A phenylalanine stands out among the leucines on a helical stretch of this target, an acyltransferase from a Candidatus Rokubacteria bacterium. Around its ring runs a long hydrophobic strip, bordered by lysines, arginines and a histidine. The binder is a 64-residue minibinder that lays its second helix along that strip. All the structures and binding effects described here are computed, and none has been measured.

Target sequence: MRLRRWLHRGLVEWLKALLLIVFRTRLFSLVQQVKTHADILNLKSSLGSCGQAVSIQWPVVVAEPETVHLGQEVSLAAFVHVWGGGGVYIGNRVMIGAHTAIASRTHDYGQDIMYYTVVRKPVTIEDDVWIGSNCVILPGIHIGEGAVVGAGSVVTRDIDAKTVVAGVPARVVARRRERAVQGSEATRGD

Starting binder sequence: DSEEYAKEQLKNAIAAGQRYISALENADKVSEETIFLEKVGFYIALENFLKALLQALKDKEQSQ

Computed backbone of the complex, before any changes:
């Protein structure tokens, strides 16, 4: 019996198979990464407008993206869902936490057959807003400059500039001070 | 230029693929080891292209 030769030949074939598995695994990983970045670029080009330095942690979902407008230096964390259609206008340096939903369209619960209804109301998020993770922003909401939305909040009313809101429904829990950087830069000549 | 480098790596991957196909078409004239080595060479060239393409896409994302 030529058992040693069979074992050596079997080992060589096992090593070849392992090498091919390693290459195929690495190629598949690279294909997935290429697809991710292509999807991000395709999304950015499909938006109504998109400023520079927009950071998207894939995946995200944007429905009717031609009605969605992002300013500069916007950050969308993973699993953000934006329902366009009613218009979504996001300013500059806005951070949106993971799993947050922003809806600009809904159904009319005042009708007998809600399934067939569509109500479109724009959402506006001004500059320097920070929206935490797992928030819901309802259609028609305006979030003023520099506001903060605490994680897990449901925003049912407009939010004034530089306020901190949290909860379900979201309520004011604090106000931010006026931006000292603006005053400091203007008066710091020396 | 990352886009130009990705283009060069694409050309290399195409050439490697043509060598592998040629080895397969001449399977009655070349050893199994030769066919295996051409296959690995093609996988390496594909990996180099995909890495270059990935970098080019990342660069484009940052410039937008």
């Amino acid at each position: 019996m030529r058992l040693r030769r069979w074992l050596h030949r079997g080992l060589v074939e096992w090593l070849k198979a392992l090498l091919l598995i390693v290459f195929r695994t690495r190629l598949f990983s690279l294909v997935q990464q290429v697809k991710t970045h292509a999807d991000i670029l395709n999304l950015k080009s499909s938006l109504g407008s998109c400023g520079q330095a927009v950071s998207i942690q894939w995946p995200v979902v944007v429905a009717e993206p031609e009605t969605v407008h992002l300013g500069q230096e916007v950050s969308l964390a993973a699993f953000v869902h934006v329902w366009g259609g009613g218009g979504v206008y996001i300013g500059n340096r806005v951070m949106i936490g993971a799993h947050t939903a922003i809806a600009s369209r809904t159904h009319d619960y005042g009708q007998d057959i809600m399934y067939y209804t569509v109500v479109r109301k724009p959402v506006t998020i001004e500059d320097d807003v920070w929206i935490g993770s797992n928030c819901v922003i309802l259609p028609g909401i305006h979030i003023g400059e520099g506001a903060v939305v605490g994680a897990g909040s449901v925003v049912t009313r407009d939010i004034d500039a530089k306020t901190v809101v949290a909860g379900v429904p979201a309520r004011v829990v604090a106000r931010r001070r006026e931006r000292a950087v603006q005053g400091s830069e203007a008066t710091r000549g020396d | 230029d990352s886009e130009e480098y990705a283009k060069e790596q694409l050309k290399n991957a195409i050439a490697a693929g043509q060598r592998y196909i040629s080895a397969l078409e001449n399977a009655d004239k070349v050893s199994e080891e030769t066919i295996f080595l051409e296959k690995v060479g093609f996988y390496i060239a594909l990996e180099n292209f995909l890495k270059a393409l990935l970098q080019a896409l990342k660069d484009k994302e940052q410039s937008q």

In the starting model, the binder's Phe36, Val40, Tyr43 and Ile44 cover the target's surface from Lys16 to Leu27. The binder's Glu47 pairs with the target's Arg26, a run of binder leucines follows the target's Leu30, Val31 and Val34, and the binder's C-terminal end reaches the target's His37 and Leu41. Every mutation is made in the binder and compared with the template, meaning the best design so far, which at first is the starting sequence.

Trial 1 is F36N, and its predicted outcome against the template is a large loss of binding. The binder's Phe36 rests on the target's Lys16 and Leu20, where a flat nonpolar ring suits both the leucine and the hydrocarbon stem of the lysine. With asparagine, the model cannot place the binder reliably. A short polar amide is presumably a poor cover for that patch, and the template stays.

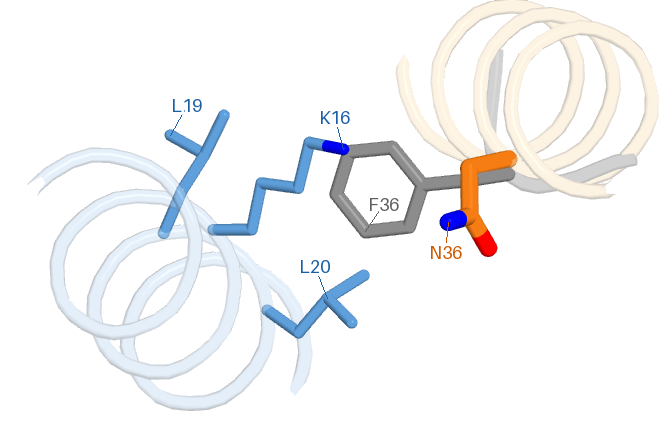
F36N beside the target's Lys16, Leu19 and Leu20, with the old side chain in gray, the new one in orange and target residues in blue. The close-ups each come from a single predicted structure, whose polar contacts are dashed; the text goes by what most predictions agree on, which may be fewer bonds.

Trial 2, E33N with Y43F, seems not to matter for predicted binding. The binder's Glu33 only grazes the target's Lys16, while Asn33 hydrogen-bonds to it. Phe43 keeps the tyrosine's contacts with the target's Leu20, Phe23 and Leu27 but lets go of Arg24. The ring may do most of the work at position 43, although a small gain and a small loss could also be cancelling. Neither mutation is kept.

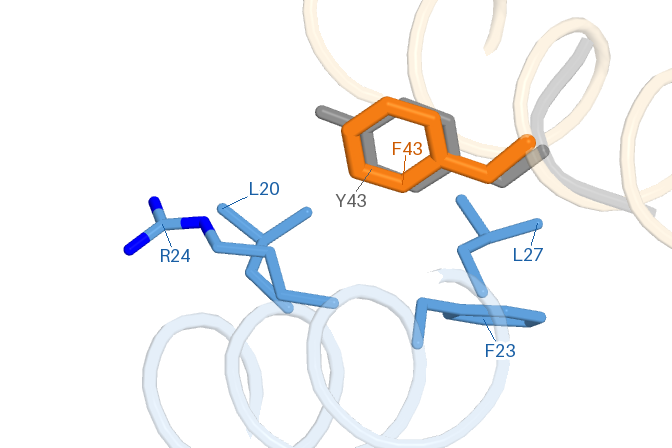
Y43F with the target's Leu20, Phe23, Arg24 and Leu27.

Trial 3 combines F36Y and E61Y, and the pair is expected to impair binding severely. In the template, the binder's Phe36 covers the target's Lys16 and Leu20, while its Glu61 hydrogen-bonds to the target's His37 and lies against Ile40 and Leu41. The double mutant has no trustworthy docked structure, so there are no new contacts to read. An added hydroxyl may be unwelcome at position 36, but this trial cannot separate the two tyrosines. Both are dropped.

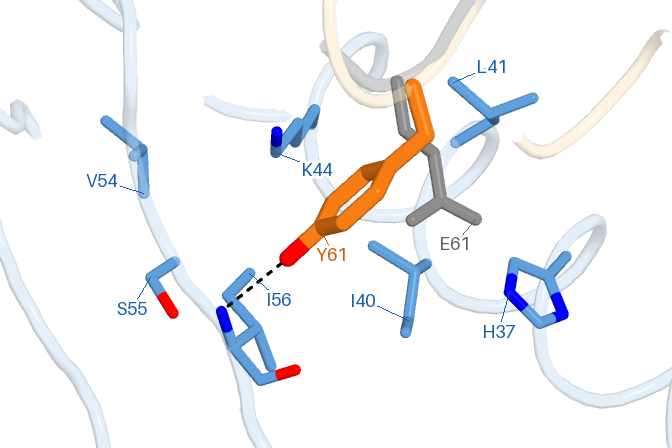
E61Y near the target's His37, Ile40, Leu41, Lys44 and Val54 to Ile56.

In trial 4, with F36A, predicted binding goes down sharply. Alanine removes the ring that lies on the target's Lys16 and Leu20, and again the binder finds no dependable position. Since alanine is nonpolar and favors helices, the result suggests that the size of the side chain matters as well as its polarity. The template keeps Phe36.

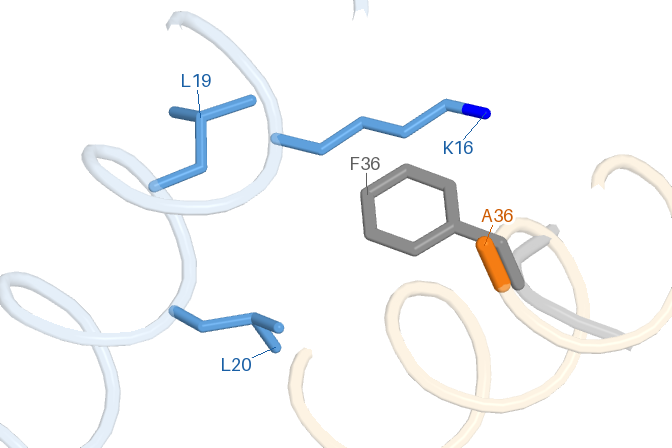
F36A with the target's Lys16, Leu19 and Leu20.

For trial 5, F36H with I44M, the computed outcome is a heavy loss. Histidine puts a smaller, more polar ring in place of the one on the target's Lys16 and Leu20, and flexible methionine replaces the branched isoleucine that meets the target's Phe23. The modelled complex is too uncertain to yield contacts. The result fits a need for a large nonpolar group at binder position 36, though Met44 may share the blame. The template is unchanged.

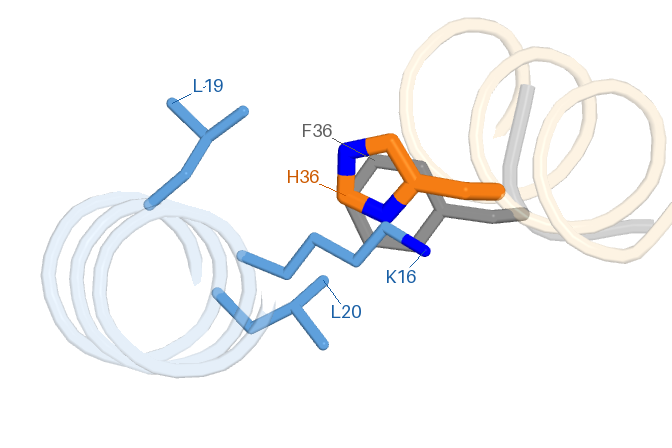
F36H next to the target's Lys16, Leu19 and Leu20.

Trial 6, Q64T, appears to have little bearing on predicted binding. The binder's last residue, Gln64, makes a backbone-to-backbone hydrogen bond with the target's Ala53. Thr64 gives that up and just brushes the target's Gln52, while the binder's Glu61 gains a backbone hydrogen bond with the target's Lys44. The tail seems to trade one modest contact for another, and the mutation is not carried forward.

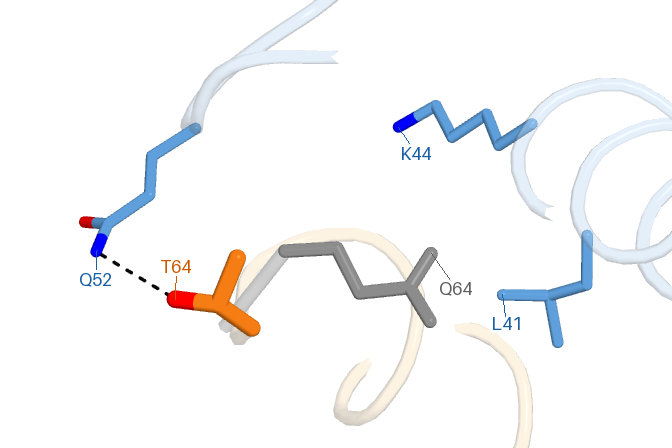
Q64T with the target's Leu41, Lys44 and Gln52.

Trial 7, D1S with K39E, is expected to make essentially no difference to binding. Binder position 1 has no lasting contact with the target in either form. The binder's Lys39 lies on the target's Leu20, close to the like charge of Arg24. Glu39 keeps the leucine contact and forms a salt bridge with that arginine, and the binder's Glu33 picks up another with the target's Lys16. The better charge matching brings no clear benefit, perhaps because ion pairs at an exposed rim compete with water. The template stands.

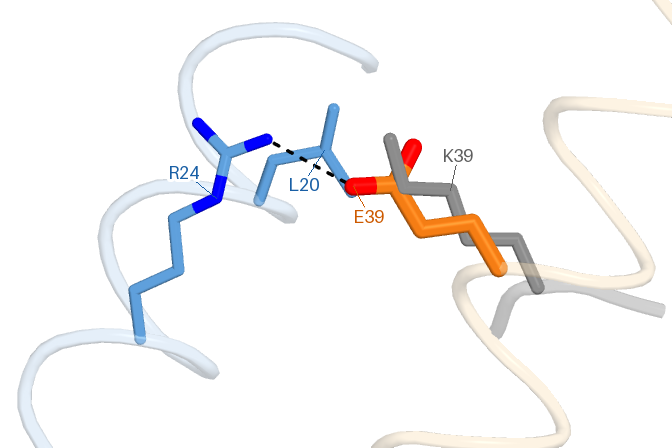
K39E with the target's Leu20 and Arg24.

With V40A in trial 8, modelled binding goes down. The binder's Val40 sits against the ring of the target's Phe23, which alanine scarcely reaches. Losing the two methyl groups probably leaves the ring less well covered, so the template retains valine.

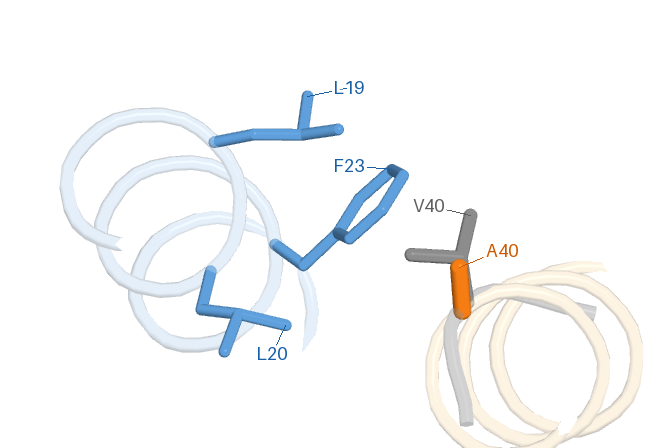
V40A facing the target's Leu19, Leu20 and Phe23.

The predicted outcome for trial 9, E33M, is a gain. The binder's Glu33 has only a glancing contact with the target's Lys16, and Met33 has an equally faint one with the target's Val12. These contacts do not explain the improvement. An uncharged, largely nonpolar side chain may simply be more at home at this end of the hydrophobic strip. E33M enters the template.

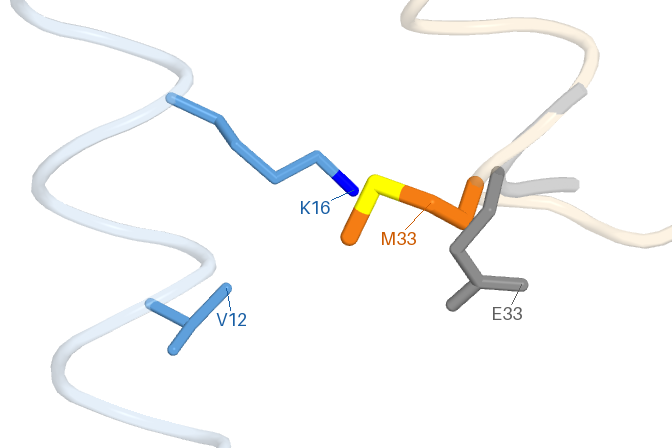
E33M near the target's Val12 and Lys16.

Trial 10, K39N with E61Y, seems to hurt predicted binding. Asn39 is too short to do more than skim the target's Leu20, which the lysine's longer chain rests on. Tyr61 loses the glutamate's hydrogen bond to the target's His37, lying instead along the target's Ile40, Leu41 and Lys44 and hydrogen-bonding to the backbone of Val54. Either mutation could be responsible, and neither is kept. That Tyr61 docks at all here hints that F36Y was the more disruptive part of trial 3.

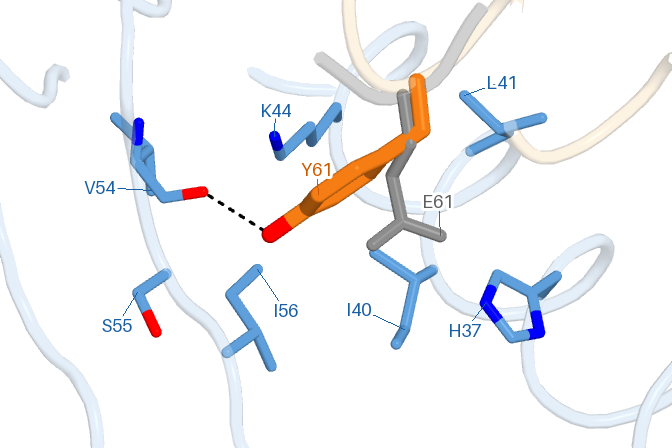
E61Y among the target's His37, Ile40, Leu41, Lys44 and Val54 to Ile56.

Trial 11 is E47L, which the model expects to impair binding. The binder's Glu47 forms a salt bridge with the target's Arg26 and leans on Leu30. Leu47 settles against the target's Phe23, Arg26 and Leu27, but it cannot answer the arginine's charge and no longer covers Leu30. The new nonpolar contact apparently does not repay those losses, and glutamate stays.

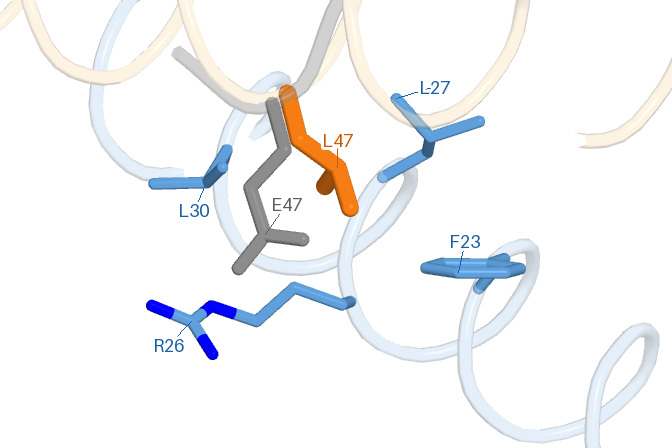
E47L with the target's Phe23, Arg26, Leu27 and Leu30.

Under I21A and V40I together, in trial 12, computed binding goes up. Position 21, on the binder's first helix, makes no sustained contact with the target before or after. Ile40 keeps the valine's contact with the target's Phe23, and its extra carbon extends the packing to Leu19. Taken with the loss for V40A, this suggests that position 40 benefits from more nonpolar bulk, although an indirect contribution from Ala21 cannot be excluded. Both mutations join Met33 in the template.

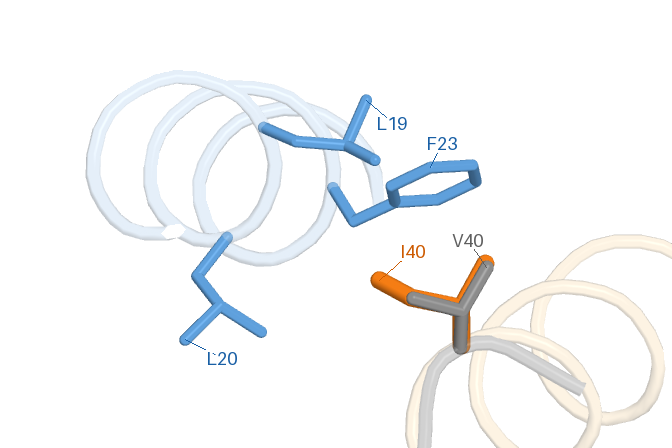
V40I facing the target's Leu19, Leu20 and Phe23.

Trial 13 pairs L54A with K58L, and the modelled outcome is a large loss. The binder's Leu54 nestles among the target's Gln33, Val34 and His37, whereas Ala54 is barely within reach of the last two. Leu58 lies on the target's His37 much as the lysine does. Elsewhere, the binder's Leu57 comes off the target's Val34 and its Tyr43 stops packing against Arg24. The gap left at position 54 is the likelier cause, though the mutations are not tested apart. Both are discarded.

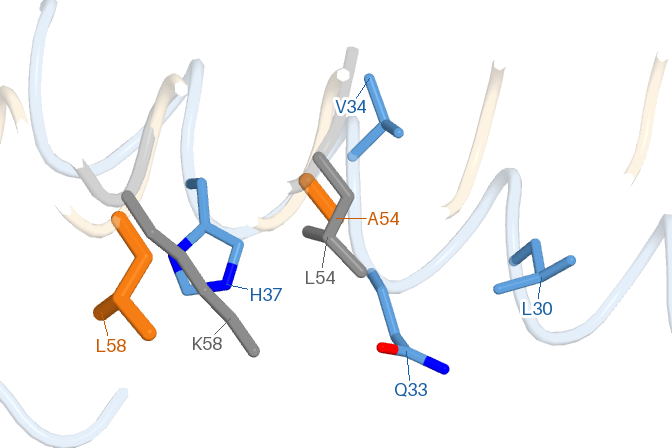
L54A and K58L with the target's Leu30, Gln33, Val34 and His37.

Trial 14, F36A with I44T, appears very damaging to predicted binding. In the current template, the binder's Phe36 covers the target's Leu19 as well as Lys16 and Leu20, and Ala36 holds none of them. Thr44, smaller and more polar than isoleucine, only grazes the target's Phe23. The binder's Tyr43 also loses a hydrogen bond that it makes to the target's Arg24 in this template, and its Lys51 moves close to the like charge of Arg26. F36A was costly alone in trial 4, so it may account for much of this drop. The template is retained.

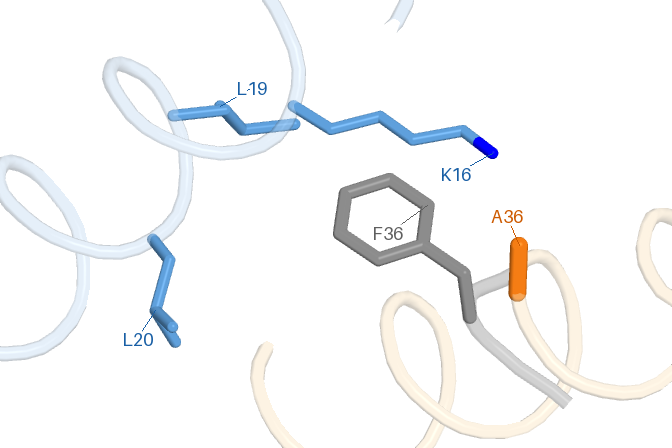
F36A beside the target's Lys16, Leu19 and Leu20.

E47D, in trial 15, is predicted to weaken binding. Asp47 preserves both the salt bridge with the target's Arg26 and the contact with Leu30, and it also presses against the arginine. However, the binder's Lys51 now sits near that same positive charge. With E47L in mind, a reasonable reading is that this position needs both the negative charge and the reach of glutamate. Aspartate's weaker preference for helices may also count. Glu47 remains.

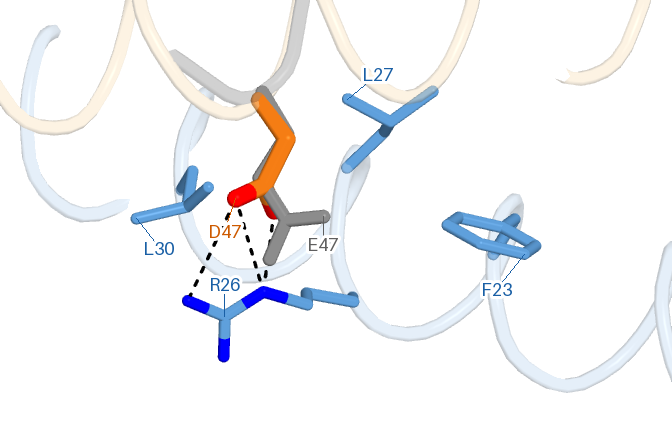
E47D with the target's Phe23, Arg26, Leu27 and Leu30.

In trial 16, with L46A and L50V, predicted binding falls steeply. The binder's Leu46 only brushes the target's Leu27 in the template, yet Ala46 packs against it. Val50 keeps the leucine's contacts with the target's Leu30 and Val31 and adds Leu27. The binder's Ile40 gains the target's Leu20, while its Lys51 again approaches Arg26. The contacts alone do not account for so large a drop. The smaller side chains may force the helix to sit differently, and valine is a poorer helix former than leucine. Neither mutation is adopted.

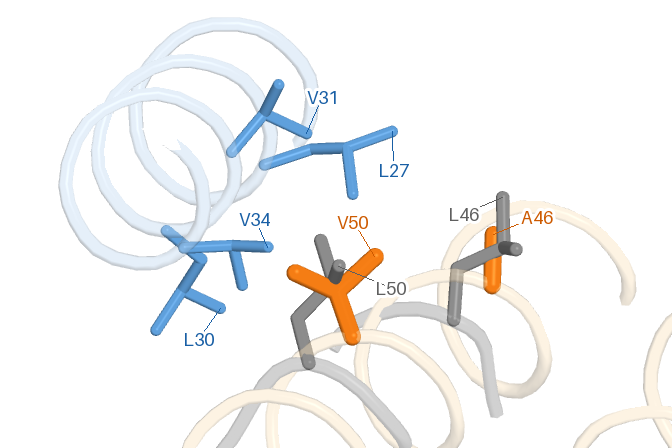
L50V and L46A with the target's Leu27, Leu30, Val31 and Val34.

For trial 17, Q62L, the computed result is a wash. The binder's Gln62 hardly reaches the target's Gln52, and Leu62 is just as loosely associated with Ala53. A nonpolar side chain presumably has little to bury itself against here, so the template keeps glutamine.

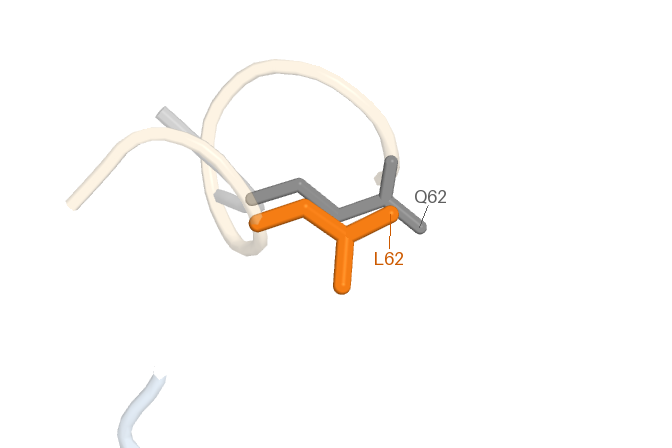
Q62L, with no target residue near enough to be drawn.

Trial 18, E61N with Q64F, seems to help predicted binding. Asn61 hydrogen-bonds to the backbone of the target's His37, and it retains the glutamate's packing on the target's Ile40 and Leu41 and its backbone hydrogen bond with Lys44. Phe64 exchanges the glutamine's backbone hydrogen bond to the target's Ala53 for a seat among Leu41, Lys44, Ser45 and Cys50. Since threonine changed little at this position, the broad aromatic contact is a plausible source of the gain, but its share cannot be separated from that of Asn61. Both mutations are carried forward.

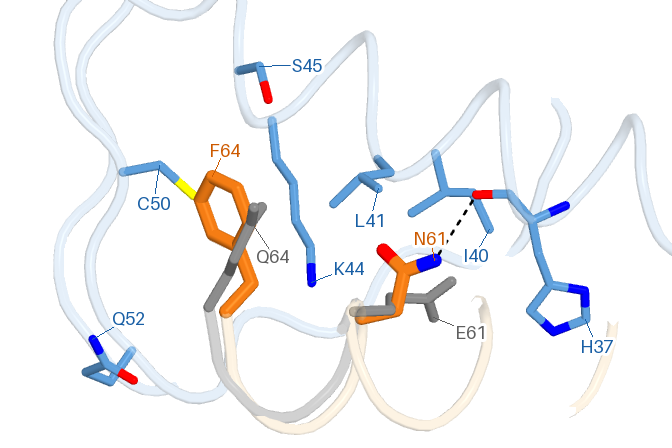
Q64F and E61N with the target's His37, Ile40, Leu41, Lys44, Ser45, Cys50 and Gln52.

The best design overall carries I21A, E33M, V40I, E61N and Q64F. It is predicted to bind far better than the starting design, and its interface is modelled with confidence.

Final binder sequence: DSEEYAKEQLKNAIAAGQRYASALENADKVSEMTIFLEKIGFYIALENFLKALLQALKDKNQSF

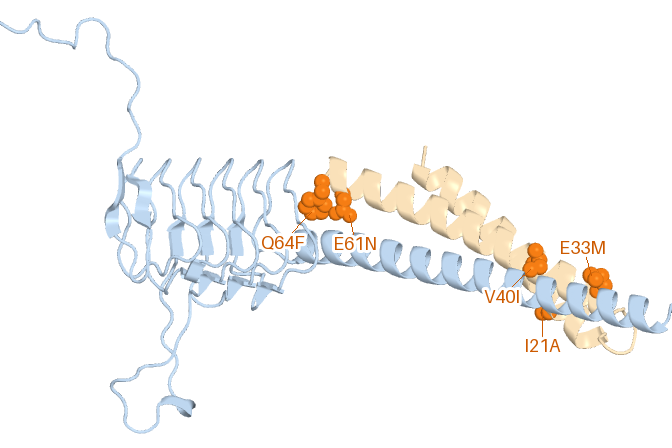
The whole final complex, with the target in pale blue, the binder in pale orange and the side chains that differ from the start as orange spheres.

For this target, the predictions favor a helix with substantial nonpolar side chains along the whole strip. The clearest preference is phenylalanine at binder position 36, over the target's Lys16, Leu19 and Leu20, since every design that replaces it fares far worse. Around the target's Phe23, the favored binder residues are isoleucine at 40 and 44 and an aromatic ring at 43. Binder position 47 does best with glutamate, facing the target's Arg26. Leucines at binder positions 46, 50 and 54, along the target's Leu27 to His37, appear worth keeping, though that evidence comes from paired mutations. At the ends, the models favor the binder's Met33, for reasons that remain unclear, and its Asn61 and Phe64 together around the target's Leu41 and Lys44.

The predictions argue against shrinking the binder's packing residues, adding polarity at position 36, and shortening or neutralizing Glu47. They show little reward for extra salt bridges at the rim, or for a hydrophobic side chain at position 62, where the target offers almost nothing to rest on.